Antibody Fv variants against a Saccharopolyspora DUF86 domain-containing protein

Target sequence: MLIVAEEGTALDSIDVSAPLRAMVRYGEMALEITPADRADLDSEIDEAALAQCLIIMGDAGKALPASFREENEHIPWTDMIELRDRLRHRYWETTAGLLWREAQAIPRLLPQIRAILGSVESR

Starting Fv: VH: EVQLEESGPELVRPGTSVKISCKASGYTFTDYWMGWVKQRPGHGFEWIGDIHAGYNRITNNEKFRGKAILTADTSSSTAYMQLSSLTSEDSAVYFCAREGLTHGGLEYWGQGTSVTVSS VL: DIVLTQAAFSNPVTLGASASISCRSSKSISQILYGLQLYWYLQKPGQSPQLLIYQASNRQSGAPDRFSGSGSGTDFTLRISRVEAEDVGVYYCAQGYDVPRTFGGGTKLEIK

Predicted complex (target, then binder):
Amino acid sequence: MLIVAEEGTALDSIDVSAPLRAMVRYGEMALEITPADRADLDSEIDEAALAQCLIIMGDAGKALPASFREENEHIPWTDMIELRDRLRHRYWETTAGLLWREAQAIPRLLPQIRAILGSVESR
Amino acid sequence: EVQLEESGPELVRPGTSVKISCKASGYTFTDYWMGWVKQRPGHGFEWIGDIHAGYNRITNNEKFRGKAILTADTSSSTAYMQLSSLTSEDSAVYFCAREGLTHGGLEYWGQGTSVTVSS
Amino acid sequence: DIVLTQAAFSNPVTLGASASISCRSSKSISQILYGLQLYWYLQKPGQSPQLLIYQASNRQSGAPDRFSGSGSGTDFTLRISRVEAEDVGVYYCAQGYDVPRTFGGGTKLEIK
């Protein structure tokens, strides 16, 4: 059977909602794991979970088309991807202090990601 | 326009408590951190802590733990700081200040609330 | 806690000249999400502070373009070109890299 379909643009075929939803989900999870005081981030399990949340957020950012990231330059995409690279590839440099410090940015990041997601999903 | 209006000056006795309010307008209150800062003449600024009303998160300076309690009321877009067990060391001007959306700089400041603790 | 060290007074400057104010951090301030967490504030006499520079070098909206910030690591500088009488006040650096956030002791700008 020949499927005769009009060629859509490559941009229309890319699901940007899924990466954005992942950023929201794992950003919220990161906040649940991250204590108010740095000293209370003292469990290797919680450190591993927080690191994984930050990695997934960076992976999701990397999965977005470059043009989409350029249209939304108020999000620090490069910093998120570089953090992900550090956490995956230079794990010996990862400390609870680093993880806790980076997580402090998430309350600033999530409202902006949610706004972008809302705009995309209303289309 | 963004505005932060703090409650008026307080003259209080040692050992009592005071609650300072910071009424916010001109922006979405629940999207931003609100910081609190103490200024005494000759002592510069000391950061007390900040609160994010949208996520109900508070970051405290350990030096002020037990002294200052930060709260927020989203229905009135008002942040509060309660100072307890007041001593002369608590006599100062207290500012609320809103952080930037994309950075932690304190972009907009209240006019300051003078607290004077006297016997 | 990160200690930010500033001289209490700038070298006195004449109107129209340039001034520089230094801030030294007891700990290196590294890039994190949303950039360097180093800020400059001006408190004019009798007023609330105002943000001049965020992320070490970005000028806040409304700040005059004669203000510029630079630096990295432990050494940061605020430069004021063509100083005006309205620039009188105390300049503070501040960091958000570690908790607690901290401020420098302030540098008073003096005009001859």

The site is mostly helical, with loops at its edges. The heavy chain covers target P107, R108 and P111 and reaches the stretch from L31 to D37. The light chain sets CDR-L1 against target M80, L83, E102 and A105, and CDR-L3 against target W100 and R101. Numbering is sequential along each chain.

All structures here are predicted, and every effect on binding is computed from them rather than measured. Each variant is built on and compared with the reference, the best design so far, which at first is the starting Fv.

1. Heavy-chain L101->F and H103->N are made together in CDR-H3, where L101 rests on target Q112 and H103 makes a backbone hydrogen bond to target R108. The pair compromises predicted affinity, and the reference stays. The variant cannot be placed reliably on the target, so no contacts are available to explain the loss or assign it to either substitution.

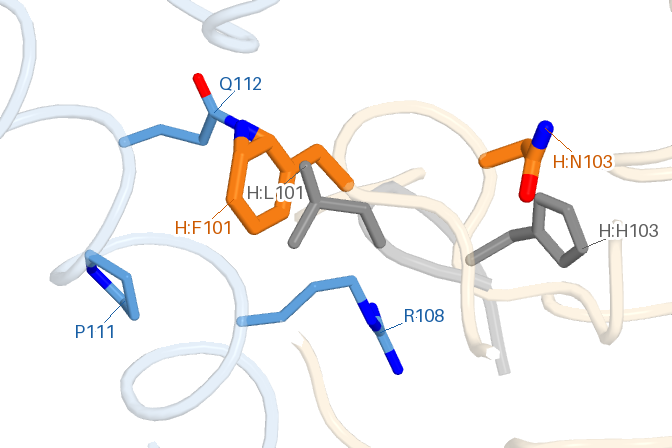
Heavy-chain L101->F and H103->N, with old side chains in gray, new ones in orange, and target R108, P111 and Q112 in blue. The close-ups each come from a single predicted structure, whose polar contacts are dashed; the description keeps to bonds found in a majority of the models.

2. Heavy-chain W33->E replaces a CDR-H1 ring that lies against target P107 and R108. The substitution is predicted to strengthen binding greatly, and the variant becomes the reference. E33 forms a salt bridge with R108, which already pairs with heavy-chain E99. A second carboxylate probably suits this arginine better than an indole does, especially with the positive light-chain R101 nearby in the starting model. Elsewhere, light-chain Y34 gains a backbone hydrogen bond to target D79, and heavy-chain H103 loses its bond to R108.

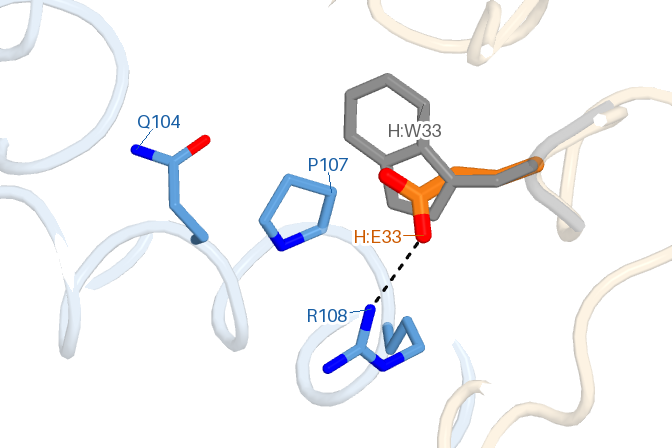
Heavy-chain W33->E with target Q104, P107 and R108.

3. Heavy-chain G104->N adds a side chain at a CDR-H3 position that only grazes target R108. Modelled binding deteriorates, and the variant is set aside. N104 engages the arginine no more than glycine does. Light-chain I32 shifts from target R101 toward E82 and L83, while light-chain Q31 loses its hydrogen bond to target D79. The cost may lie in this rearrangement.

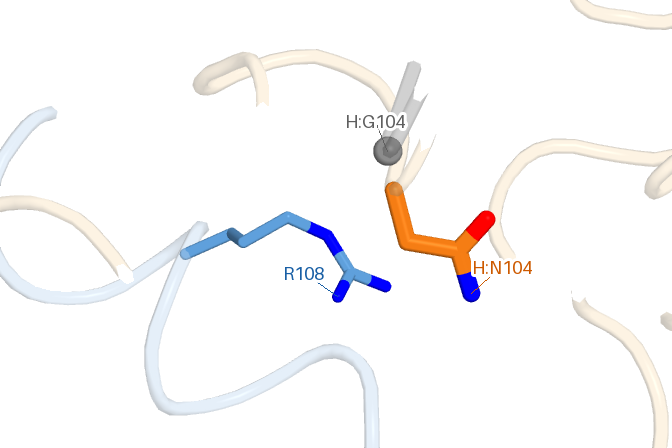
Heavy-chain G104->N with target R108.

4. Heavy-chain G104->N is now paired with light-chain Q31->L. In the reference, the glycine skims target R108 and the CDR-L1 glutamine hydrogen-bonds to target D79. The pair boosts predicted affinity, and both substitutions are carried forward. The leucine lies against target R101 and E102, N104 hydrogen-bonds to R108, and light-chain I32 meets target E82, L83 and R86. Only the leucine separates this variant from the previous one, so it makes the difference in this background, perhaps by covering the aliphatic stems of the two charged side chains.

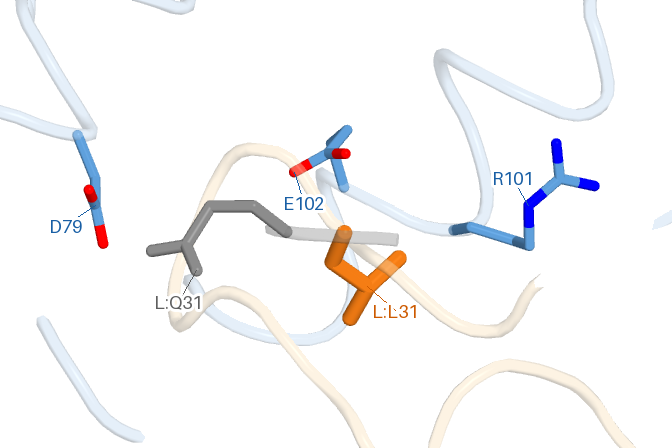
Light-chain Q31->L with target D79, R101 and E102.

5. Heavy-chain R57->W changes a CDR-H2 arginine that touches target L31 and hydrogen-bonds to the backbone of target T34. The substitution is predicted to weaken binding and is not kept. The tryptophan spreads across target L31, T34 and P107, but the hydrogen bond is gone. Wider packing apparently does not repay the loss of a polar partner for this loop's backbone.

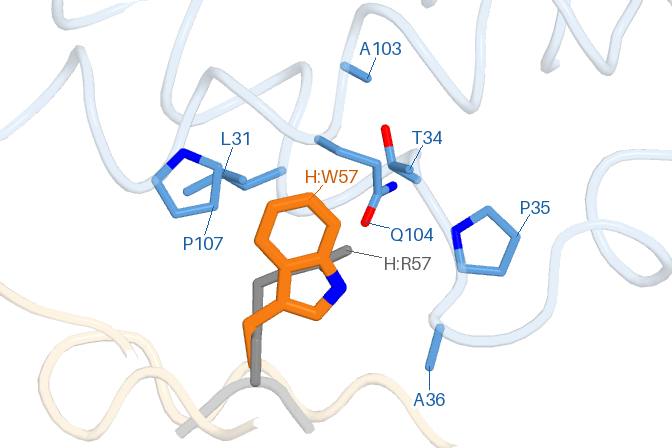
Heavy-chain R57->W with target residues including L31, T34 and P107.

6. Light-chain L31->W and Y34->M both fall in CDR-L1. The leucine contacts target R101 and E102, while the tyrosine sits on target P76 and A105 and makes a backbone hydrogen bond to D79. Computed binding deteriorates sharply, and the reference stands. W31 touches target R101 and Q104 and hydrogen-bonds to E102. M34 meets target A105 and R108 but gives up P76 and D79. Light-chain Y97 also loses its hydrogen bond to target R101. Either the added bulk or the missing tyrosine ring could be unsettling the light chain's fit.

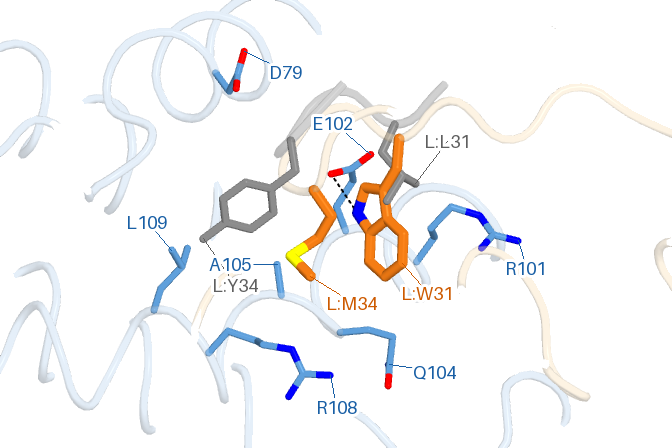
Light-chain L31->W and Y34->M with target residues including D79, R101, E102, A105 and R108.

7. Heavy-chain Y55->F is combined with light-chain L33->D. Y55 lies on target L31, P107 and L110 and hydrogen-bonds to R114, while L33 nestles among target D79, M80, L83 and E102. The pair severely compromises predicted affinity and is dropped. No dependable bound structure emerges. A carboxylate in a partly hydrophobic pocket flanked by two acids is a plausible cause, though the loss of the tyrosine hydroxyl may contribute.

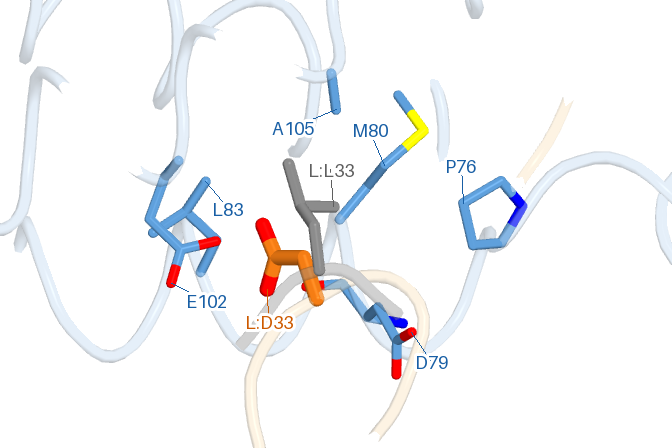
Light-chain L33->D, laid onto the earlier design's pose, with target residues including D79, M80, L83 and E102.

8. Light-chain Y34->W and D98->I alter the tyrosine on target P76 and A105 and the CDR-L3 aspartate that forms salt bridges with target R38 and R101. Together they are predicted to weaken binding greatly, and neither is kept. The variant's position on the target is too uncertain to read contacts from. Isoleucine cannot pair with the arginines and tryptophan may crowd the tyrosine's site, but the two effects cannot be separated.

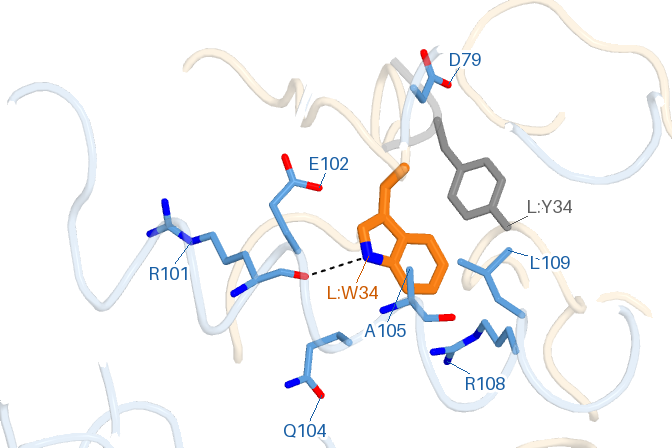
Light-chain Y34->W with target residues including D79, A105, R108 and L109.

9. Heavy-chain E33->S and light-chain D98->K replace two acids, the first paired with target R108 and the second with target R38 and R101. Predicted binding deteriorates, so the reference is unchanged. S33 makes no lasting contact, K98 only brushes target R101, and heavy-chain H52 and N104 lose their hydrogen bonds to the target. The result fits a preference for negative charge opposite these arginines, without showing which acid matters more.

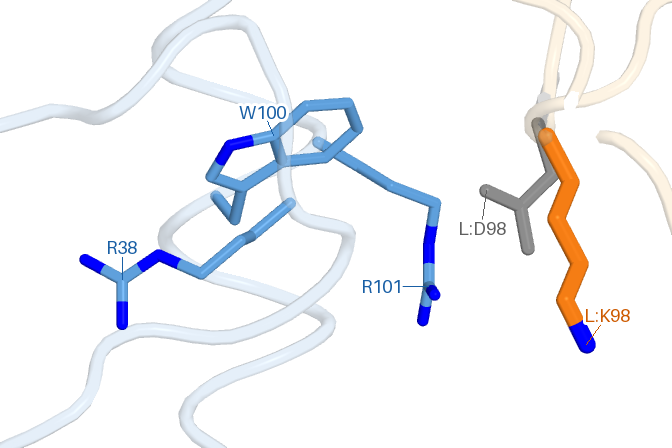
Light-chain D98->K with target R38, W100 and R101.

10. Heavy-chain I58->V shortens a CDR-H2 residue in marginal contact with target A36. The substitution leaves predicted affinity about where it is and is not adopted. Valine is just as peripheral, which probably explains the tolerance. Neighbouring heavy-chain R57 gains contact with A36 and a hydrogen bond to the backbone of target P35, with no evident benefit.

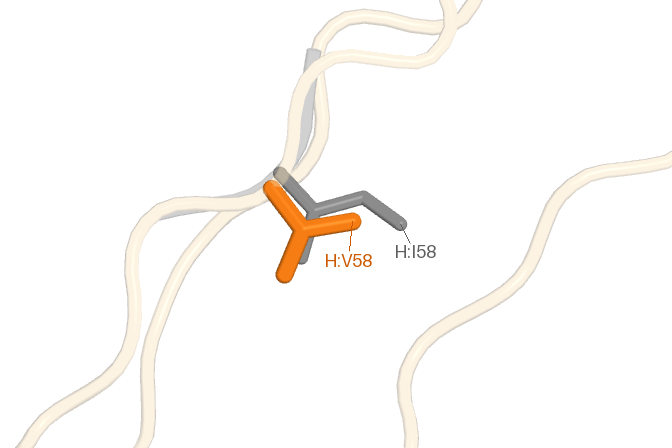
Heavy-chain I58->V, with no target residue near enough to be drawn.

11. Heavy-chain R57->W is tried with light-chain I32->T. R57 contacts target L31 and the T34 backbone. I32 lies against target E82, L83, R86 and E102, with a backbone hydrogen bond to the last. The pair is predicted to weaken binding greatly and is discarded, and it yields no trustworthy model of the complex. Since R57->W alone costs less, the threonine seems to add harm, perhaps because a smaller, polar side chain covers that patch poorly.

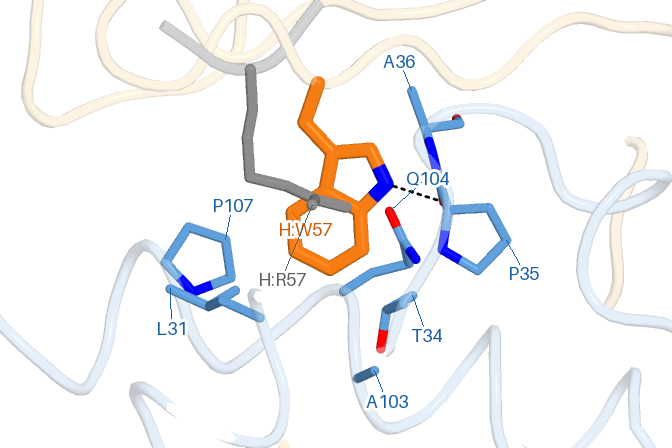
Heavy-chain R57->W with target residues including L31, T34, P35 and P107.

12. Heavy-chain L101->P replaces a leucine that leans on target R108 and Q112 and makes a backbone hydrogen bond to Q112. Modelled binding remains comparable, and the reference keeps its leucine. Proline preserves the hydrogen bond but loses the packing, which suggests that the leucine side chain contributes little.

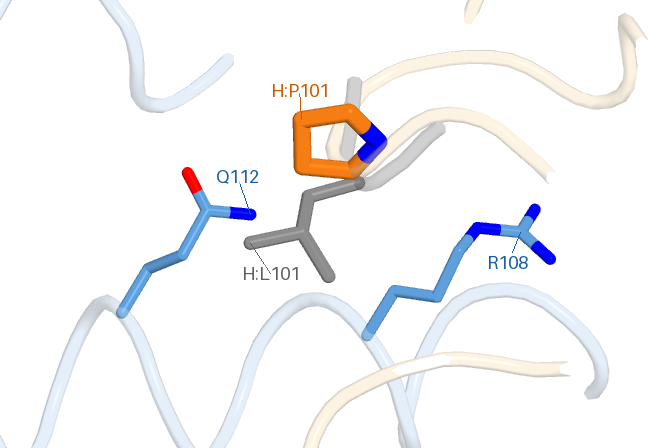
Heavy-chain L101->P with target R108 and Q112.

13. Heavy-chain L101->F changes the same leucine on target R108 and Q112, while light-chain D98->S replaces the partner of target R38 and R101. The pair compromises expected affinity and is not kept. F101 touches target H74 and Q112 and retains the backbone hydrogen bond, whereas S98 hardly reaches target R101. The lost salt bridges are a likely cause, but phenylalanine is also present in variant 1 and cannot be cleared.

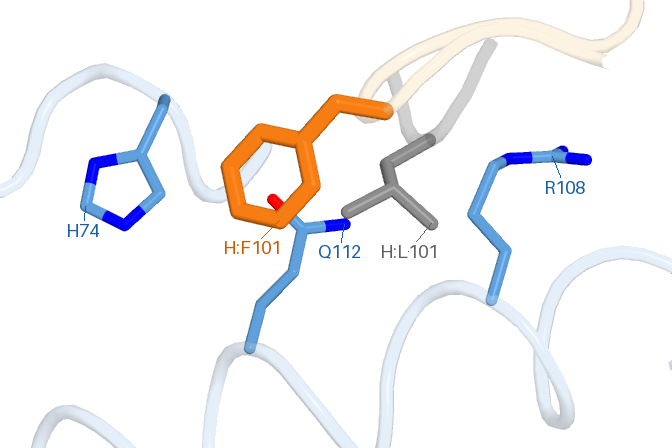
Heavy-chain L101->F with target H74, R108 and Q112.

14. Heavy-chain T59->V accompanies light-chain L33->G. T59 makes only glancing contact with target A36 and Q104, and L33 occupies the pocket between target D79, M80, L83 and E102. Binding is predicted to be much weaker, and the reference holds. V59 picks up target W100. G33 keeps the backbone hydrogen bond to E102 but none of the packing. An emptied pocket and a more flexible loop are the probable reasons, although the valine is not tested alone.

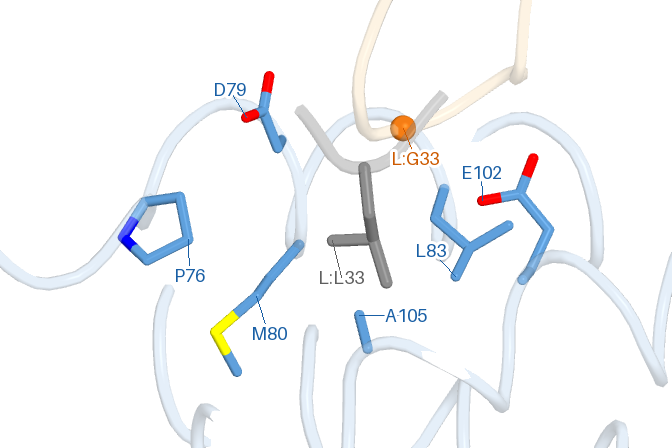
Light-chain L33->G with target residues including D79, M80, L83 and E102.

15. Light-chain R101->K exchanges a CDR-L3 arginine that has no persistent target contact in the reference. Computed binding remains comparable, and the arginine stays. Lysine makes no lasting contact either, and it carries the same charge, so the target presumably sees little difference.

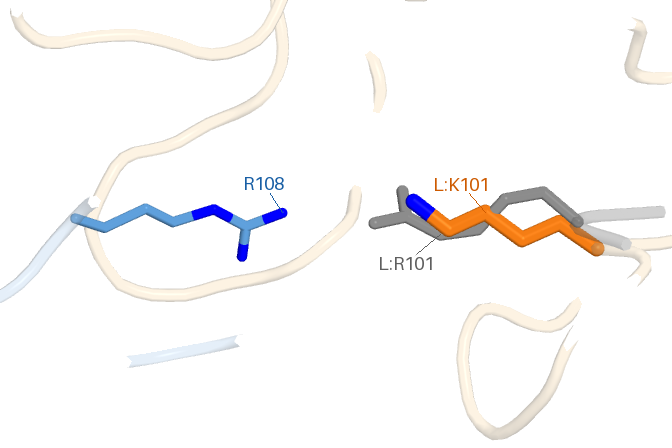
Light-chain R101->K with target R108.

16. Heavy-chain G100->S is made with light-chain S30->K. The CDR-H3 glycine just grazes target R108, and the CDR-L1 serine has no consistent contact. The pair boosts predicted affinity, and the variant becomes the reference. Neither new residue engages the target any further, and R108 loses both its packing with heavy-chain L101 and its hydrogen bond with heavy-chain N104. The contacts do not explain the gain. An effect on loop shape is possible, but neither substitution can be singled out.

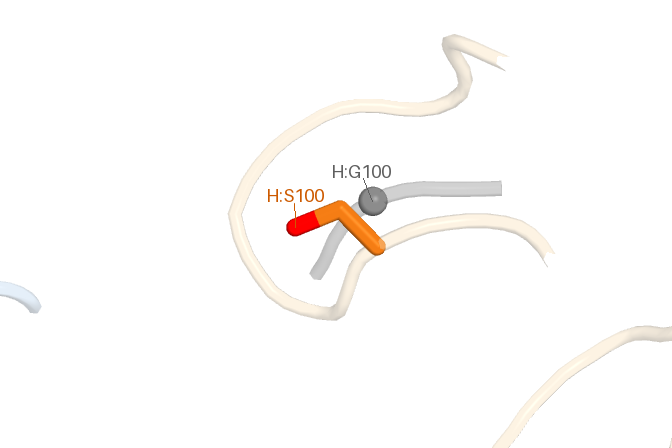
Heavy-chain G100->S, with no target residue close enough to appear.

17. Heavy-chain H52->F is paired with light-chain L31->H. H52 rests on target P107 and hydrogen-bonds to its backbone, while the leucine covers target R101 and E102. Predicted binding deteriorates steeply, and neither substitution is kept. F52 touches target P107 and R108 without the hydrogen bond. H31 keeps the leucine's partners and adds hydrogen bonds to E102 and the R101 backbone. Other contacts shift too, with heavy-chain Y55 leaving target L110 and light-chain Y34 leaving target P76. The loss may reflect the missing H52 bond or the cost of burying a polar ring at light-chain 31.

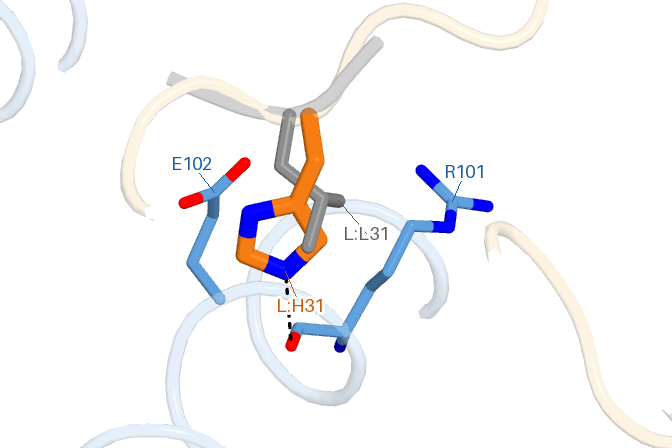
Light-chain L31->H with target R101 and E102.

The best design is variant 16, which carries heavy-chain W33->E, G100->S and G104->N with light-chain S30->K and Q31->L. It is predicted to bind far better than the starting Fv, and its interface is modelled with confidence.

Final Fv: VH: EVQLEESGPELVRPGTSVKISCKASGYTFTDYEMGWVKQRPGHGFEWIGDIHAGYNRITNNEKFRGKAILTADTSSSTAYMQLSSLTSEDSAVYFCARESLTHNGLEYWGQGTSVTVSS VL: DIVLTQAAFSNPVTLGASASISCRSSKSIKLILYGLQLYWYLQKPGQSPQLLIYQASNRQSGAPDRFSGSGSGTDFTLRISRVEAEDVGVYYCAQGYDVPRTFGGGTKLEIK

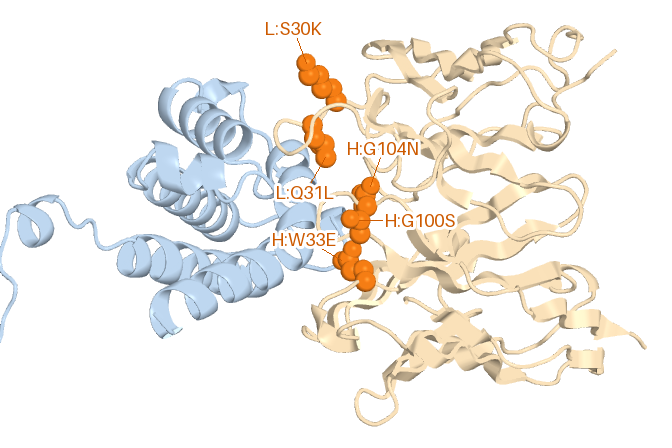
The whole final complex, with the target in pale blue, the binder in pale orange and the side chains that differ from the start as orange spheres.

The predictions favor acids opposite the target's arginines. Heavy-chain E33 and E99 share target R108, and light-chain D98 pairs with target R101. E33 has the clearest support, since it gives a large predicted gain as a single substitution. Every variant lacking D98 fares worse, though each carries a second change.

In CDR-L1, the models favor aliphatic side chains at light-chain 31 to 33: leucine over target R101 and E102, isoleucine against E82, L83 and R86, and leucine by M80 and L83. Light-chain Y34 extends this surface to target P76 and A105. In CDR-H2, they favor side chains that can hydrogen-bond to the target backbone, heavy-chain H52 at P107 and R57 at T34 and P35, alongside the ring of heavy-chain Y55 on target L31, P107 and L110. Heavy-chain S100 and light-chain K30 are favored as a pair, for reasons that remain unclear.

Heavy-chain I58->V and L101->P and light-chain R101->K are tolerated without predicted benefit. The predictions argue against tryptophan at heavy-chain 57 and, on the evidence of paired substitutions, against removing the interface acids or making the hydrophobic CDR-L1 residues polar, tiny or much bulkier.